# Side-chain swaps in a nanobody against HicA

A glycine, in a short loop between a helix and a strand, sat at the heart of this site on HicA, a protein from the Terrabacteria group. Having no side chain, glycine leaves the backbone around it accessible.

Target sequence: MQAIPLKAAKSGNFQMANGLNSKQRRTLKAIYANPVRSDIVWTDVESLFVALGATVSQGRGSRVRVLLNGVKAVFHEPHPEKEVCKDAVKSVREFLENAGVAPMSE

Starting nanobody (VHH): QVQLVESGGGLVQAGGSLRLSCAASGFTFGDHNLAWFRRAPGKEREFVAAIVWGSGRTFYTDSVKGRFTISRDHAKNTVSLQMNSLRPEDTAVYYCATGDYGIGYAYWGQGTRVTVSA

Modelled complex:
Amino acid sequence: MQAIPLKAAKSGNFQMANGLNSKQRRTLKAIYANPVRSDIVWTDVESLFVALGATVSQGRGSRVRVLLNGVKAVFHEPHPEKEVCKDAVKSVREFLENAGVAPMSE
Amino acid sequence: QVQLVESGGGLVQAGGSLRLSCAASGFTFGDHNLAWFRRAPGKEREFVAAIVWGSGRTFYTDSVKGRFTISRDHAKNTVSLQMNSLRPEDTAVYYCATGDYGIGYAYWGQGTRVTVSA
């Protein structure tokens, strides 16, 4: 992979939840829940990203660009709904996994 | 070398106000998030507020919405937290933090103590 950022690495289930508030911790757990949930609010996902230290910027239209630990993703902000659809939750989970963020084990 | 220095902490009565400041040196913020975290006695550090430097978008923990305002000053390379209607439960050491190109919050100040008396 020629494009892997110098500081980004997939190194397993590193705990990066230090400093999350209660709602952000619940949101993180919800993103990883099975079966995939359909009641997760986008603004809560954004708040989680920011608390983790991700860069969040607006793209064209409904696009939201996110960068965390050298991993980039683009999400579409739901509209007019406030909840993230199940496919988008899977994409958010994949992004967080790639960025080395996981819910606490044990 | 990145350095963050907080200031503006102190003792204040409930209902009062304080303004915290975070001065950064050793980098230009760009698209970085700058955030305030706090650690109350006997508790773990928790997120309070953040601002995205480039866009000015702000995020707040629910318990401070409507009372705290985070802002940035491009000319001074600083971020401020205006804290109004302070409550005893806001008592904590407040830390300024930022990341390095989206690698999480890698850089932290030493903290400034805020004590809110009843």

Structures and outcomes alike came from computer predictions, with no experiment behind them. Numbering runs sequentially along each chain and follows no antibody scheme.

The starting binder used all three recognition loops, or CDRs. In CDR1, Asn33 hydrogen-bonded to the backbone of target Ala54. In CDR2, Arg57 and Phe59 met the helix bearing target Glu46. In CDR3, Gly102 bonded to target Asn69, while Tyr105 lay against the helix end and the central glycine, Gly53.

The framework took part too. Binder Phe37 touched target Gly19, and binder Phe47 shared a backbone hydrogen bond with that residue while resting on target Gln24 and Ala51. Binder Thr61 hydrogen-bonded to target Asn21, and binder Asp62 formed a salt bridge with target Lys23.

## 1. Candidate G102Q

Against the starting design, G102Q was predicted to be far worse. Binder Gly102 had shared a backbone hydrogen bond with target Asn69, but the glutamine variant could not be placed reliably. Glycine fits tight spaces and allows unusual backbone angles, and either property may have mattered.

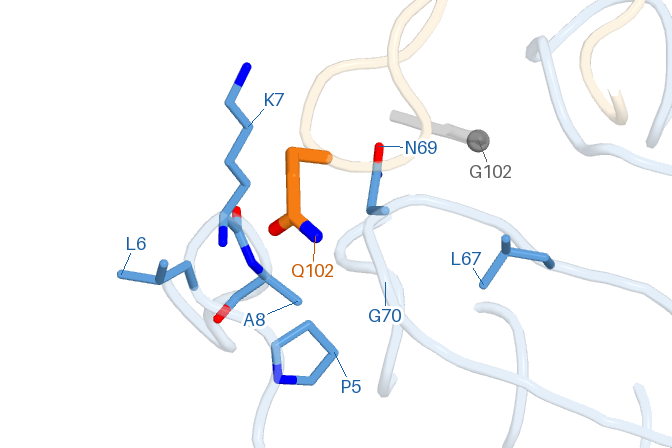
G102Q overlaid near target Leu67, Asn69 and Gly70, with the old side chain in gray, the new one in orange and target residues in blue. Here and below, any dashes link polar atoms that lie close in one sampled model; the discussion ignores those that don't recur across predictions.

## 2. Candidate R57G

The R57G variant fell far short of the running best in predicted binding. Binder Arg57 had paired its positive charge with the negative charge of target Glu46. Glycine could offer neither the charge nor the reach, and no dependable pose emerged, suggesting that the salt bridge helped anchor CDR2.

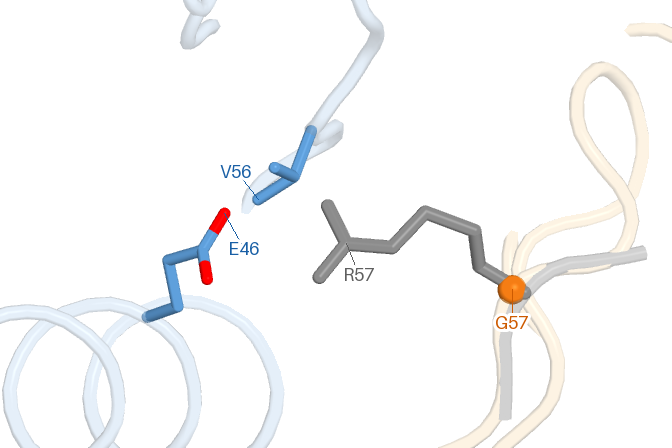
R57G in an overlay with target Glu46 and Val56.

## 3. Candidate G99S

For G99S, the predicted outcome was a gain of affinity. Binder Gly99, in CDR3, had made no consistent contact, whereas serine rested against target Gly53. Its small side chain probably filled a gap between the two glycines. The swap was carried forward.

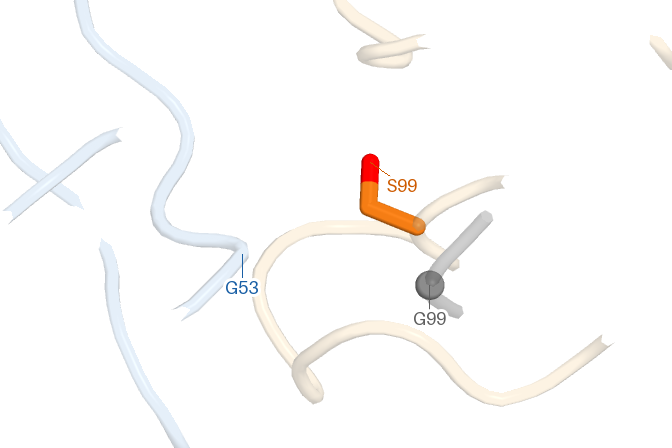
G99S beside target Gly53.

## 4. Candidate Y105V

With Y105V, computed affinity dropped sharply. Binder Tyr105 had hydrogen-bonded to the backbone of target Val50 and lain across Ala51, Leu52 and Gly53. Valine held no lasting contact, and the binder shifted. A short, branched side chain apparently could not replace a broad ring tipped with a hydroxyl.

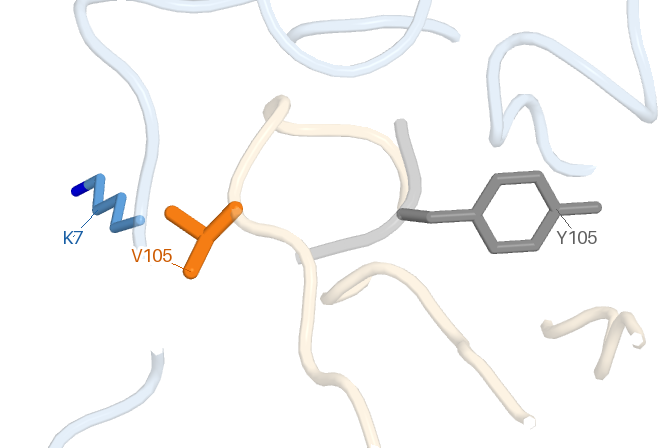
Y105V in an overlay with target Lys7.

## 5. Candidate H32G

The binder carrying H32G was expected to hold the target more tightly. Neither histidine nor glycine at this CDR1 position touched the target consistently, so the contacts did not explain the gain. An effect on the loop around binder Asn33 was one possibility. H32G joined G99S in the running best.

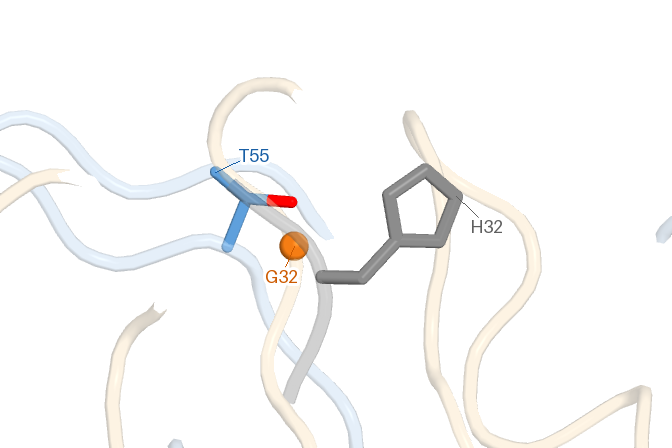
H32G shown with target Thr55.

## 6. Candidate G102I

The G102I swap badly hurt predicted binding. In the running best, binder Gly102 made backbone hydrogen bonds with both Asn69 and Gly70 of the target. Isoleucine only grazed them, and the pose moved. Branching so near the main chain may have kept the two backbones apart.

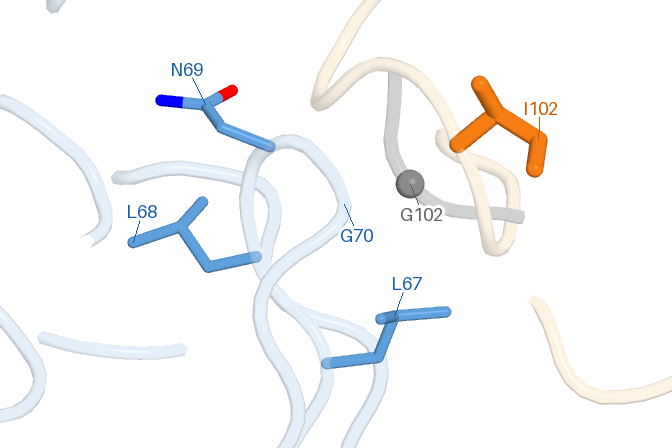
G102I with target Leu67, Leu68, Asn69 and Gly70.

## 7. Candidate F59V

Compared with the running best, F59V was predicted to be worse. Binder Phe59 had spanned Glu46, Ser47 and Val50 on the target helix. Valine kept Ser47 and Val50 but lost Glu46, probably for lack of reach. Binder Arg57 gained packing against Glu46, evidently too little to compensate.

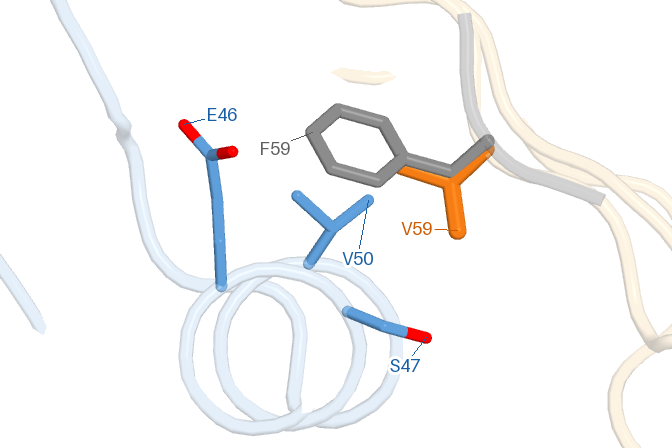
F59V beside target Glu46, Ser47 and Val50.

## 8. Candidate G104L

The G104L variant greatly underperformed the running best in modelled binding. Binder Gly104, in CDR3, had only brushed target Leu52, Gly53 and Asn69, while leucine settled against target Leu52 and Leu68. Such hydrophobic packing is usually favorable, so the contacts alone did not explain the loss. The loop may have needed glycine's flexibility.

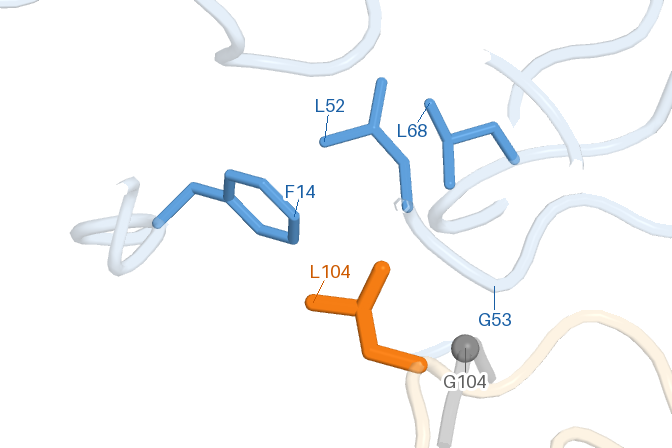
G104L among target Phe14, Leu52, Gly53 and Leu68.

## 9. Candidate F59L

The prediction for F59L was a large loss of affinity. Like valine, leucine retained target Ser47 and Val50 but gave up the contact that binder Phe59 had made with Glu46. Hydrophobicity alone therefore seemed insufficient, and a flat aromatic ring probably fitted the helix surface better.

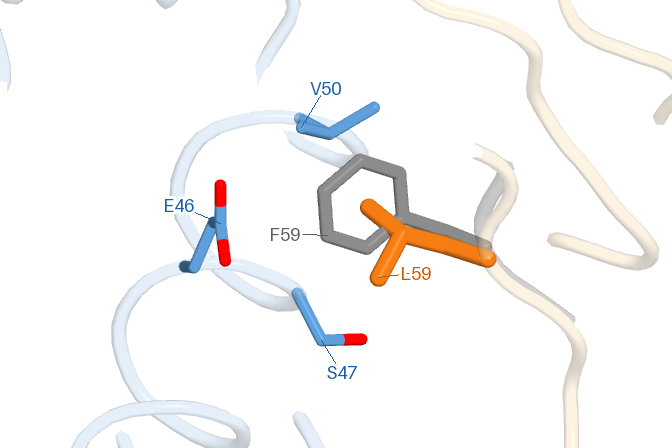
F59L with target Glu46, Ser47 and Val50.

## 10. Candidate G102W

As a result of G102W, predicted affinity fell steeply. Binder Gly102 had bonded to the backbones of target Asn69 and Gly70, whereas the tryptophan variant had no trustworthy placement. The largest amino acid was probably too bulky for so close an approach.

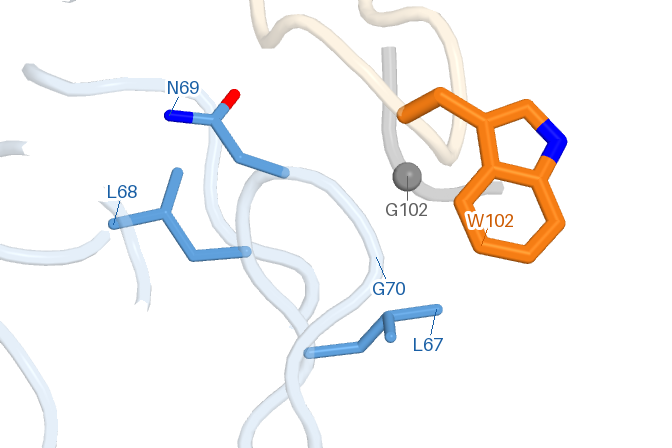
G102W alongside target Leu67 through Gly70.

## 11. Candidate N33Y

With N33Y, the binder was expected to hold the target far more loosely. The short amide of binder Asn33 had hydrogen-bonded to the backbone of target Ala54. Tyrosine left the pose uncertain. It can also donate a hydrogen bond, but its hydroxyl sits beyond a large ring, likely too far out to serve here.

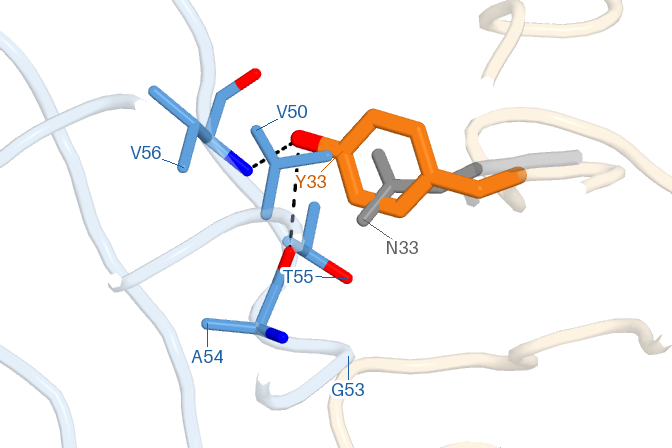
N33Y near target Val50, Gly53, Ala54, Thr55 and Val56.

## 12. Candidate S99Y

The S99Y swap did great harm to computed binding. Binder Ser99 had fitted against target Gly53, and with tyrosine no reliable arrangement was found. Taken with the earlier gain from serine, this suggested a space with room for only a small side chain.

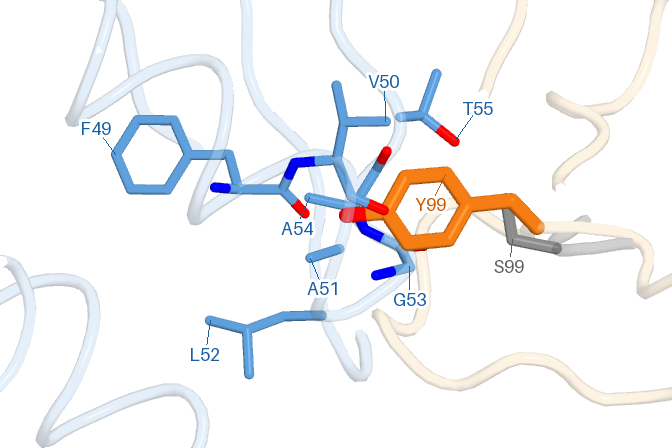
S99Y in an overlay with target Phe49 through Thr55.

## 13. Candidate Y105S

Set against the running best, Y105S was predicted to be far worse. Binder Tyr105's bond to target Val50 disappeared, along with its packing on Ala51, Leu52 and Gly53. The binder took a different pose, with serine just skimming target Leu67. A hydroxyl apparently achieved little without the ring to position it.

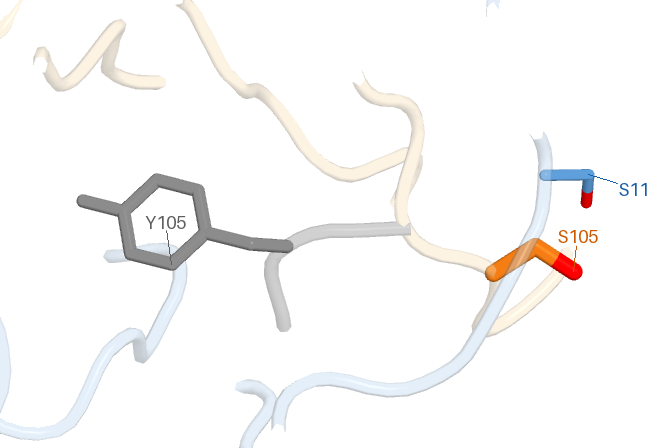
Y105S in an overlay with target Ser11.

## 14. Candidate V52I

The V52I variant outperformed the running best in predicted binding. Binder Val52, in CDR2, had lightly touched target Val56, and isoleucine brushed both Val56 and Val50. Its extra carbon may have covered this hydrophobic patch better, although the contacts remained faint. V52I was kept alongside G99S and H32G.

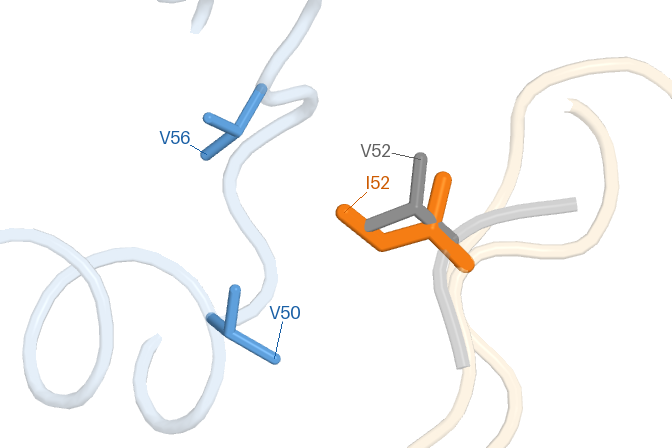
V52I with target Val50 and Val56.

## 15. Candidate Y101Q

For Y101Q, the computed result was a gain of affinity. At this CDR3 position, tyrosine and glutamine both made only glancing contact with target Thr55 and Leu67, which left the improvement unexplained. A slimmer, more flexible side chain might have let the loop settle. The swap became part of the running best.

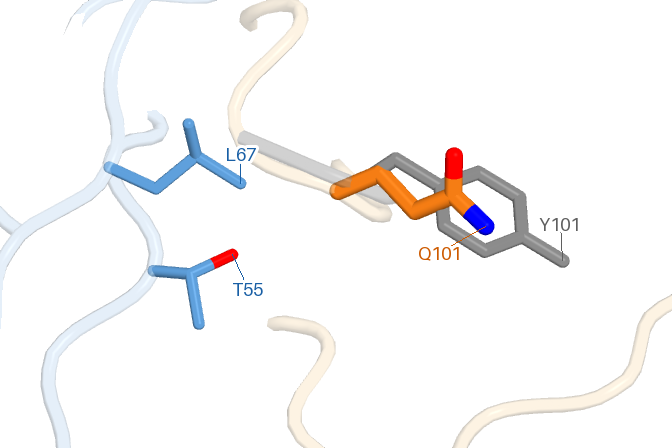
Y101Q near target Thr55 and Leu67.

## 16. Candidate S99Q

Following S99Q, predicted affinity decreased. By this stage, binder Ser99 both touched target Gly53 and hydrogen-bonded to its backbone. Glutamine bonded to target Thr55 instead, the pose shifted, and binder Gly102 lost its own backbone bond to Thr55. The longer side chain seemed to gain its hydrogen bond at the expense of the surrounding fit.

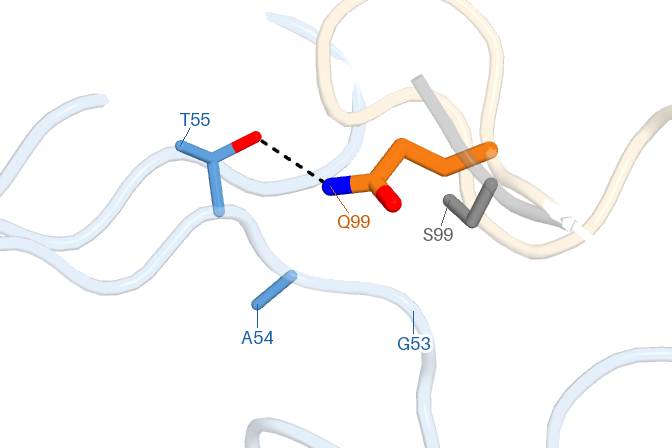
S99Q beside target Gly53, Ala54 and Thr55.

## 17. Candidate F59V

On a binder now carrying V52I and Y101Q, F59V was expected to loosen binding greatly. Valine again kept target Ser47 and Val50 and lost the ring's contact with Glu46. This time binder Arg57 gained no packing, which may have contributed to the larger penalty. The cost of a swap can depend on the rest of the design.

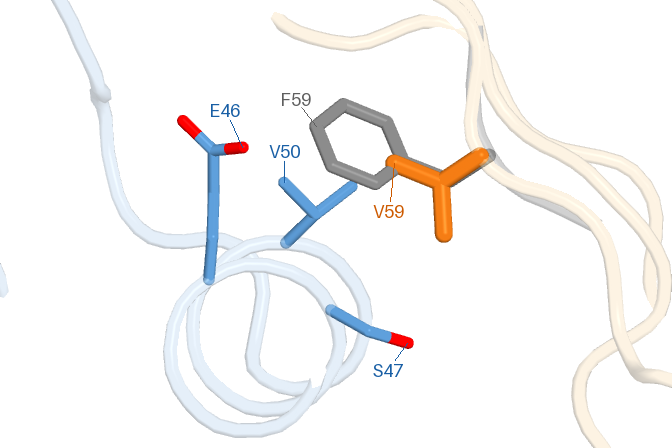
F59V shown with target Glu46, Ser47 and Val50.

## 18. Candidate G102L

The G102L swap severely weakened modelled binding. The backbone of binder Gly102 had bonded to target Thr55 and Asn69, while leucine scarcely reached Asn69 and Gly70. In the shifted pose, binder Gln101 gained packing on target Leu67 and a backbone bond with Gly70, but binder Ser99 lost its bond to target Gly53. The new contacts apparently could not repay those lost.

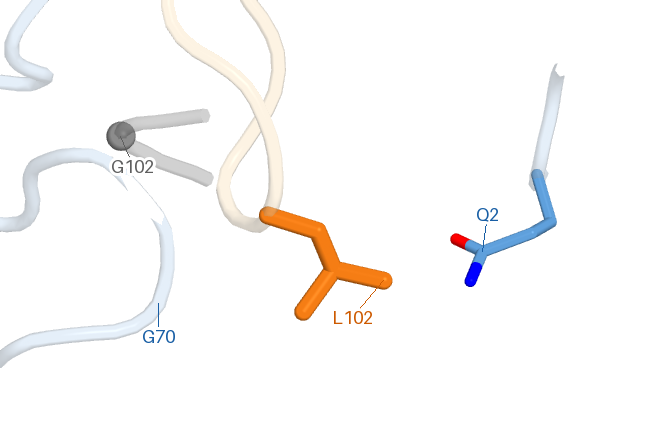
G102L in an overlay with target Gln2 and Gly70.

## 19. Candidate G102S

Relative to the running best, G102S was predicted to be worse. Binder Ser102 made backbone bonds with target Asn69 and Gly70, where glycine had bonded to Thr55 and Asn69. The pose moved, and binder Ser99 again lost its bond to target Gly53. Serine cost less than the larger residues tried here, consistent with a tight space.

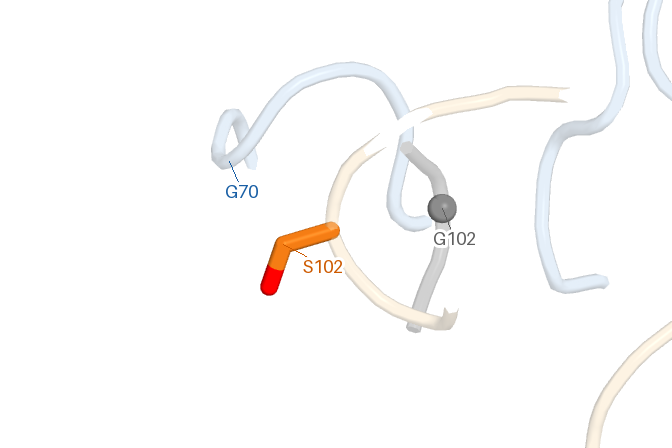
G102S in an overlay with target Gly70.

## The best design

The best design overall was candidate 15, which combined H32G, V52I, G99S and Y101Q.

Final sequence: QVQLVESGGGLVQAGGSLRLSCAASGFTFGDGNLAWFRRAPGKEREFVAAIIWGSGRTFYTDSVKGRFTISRDHAKNTVSLQMNSLRPEDTAVYYCATSDQGIGYAYWGQGTRVTVSA

It was predicted to bind far better than the start, with a confidently modelled interface. The starting contacts remained. In addition, binder Ile52 rested on target Val56, binder Ser99 touched and hydrogen-bonded to target Gly53, and the backbone of binder Gly102 bonded to target Thr55.

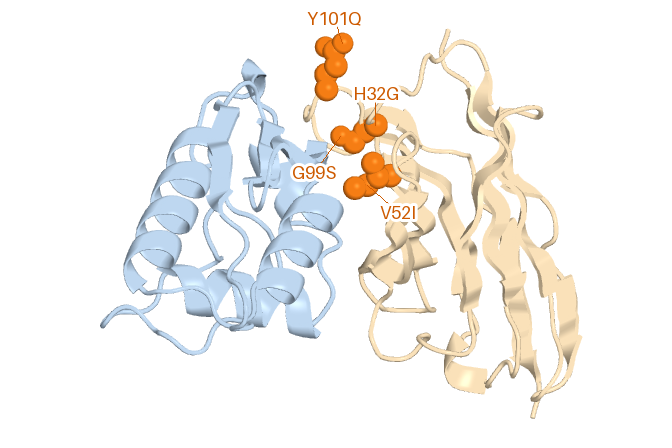
The whole final complex, with the target in pale blue, the binder in pale orange and side chains that differ from the start as orange spheres.

## What this target wanted from a binder

Along the target helix, the predictions favored aromatic rings and a complementary charge: binder Phe59 across Glu46, Ser47 and Val50, binder Tyr105 over the helix end, and binder Arg57 paired with Glu46. At the exposed backbone of target Gly53 and Ala54, they favored short polar side chains, namely binder Ser99 and Asn33. Glycine was preferred at binder position 102 over every alternative tried, and at 104 over leucine.

Where contact was light or absent, the predictions preferred binder Gly32, Ile52 and Gln101, for less certain reasons. Framework residues Phe37, Phe47, Thr61 and Asp62 also carried the interface but were never varied.

The swaps to avoid, on these predictions, were those that removed the salt bridge, replaced the rings at binder positions 59 and 105 with smaller side chains, or added bulk at 33, 102 or 104, or beyond serine at 99.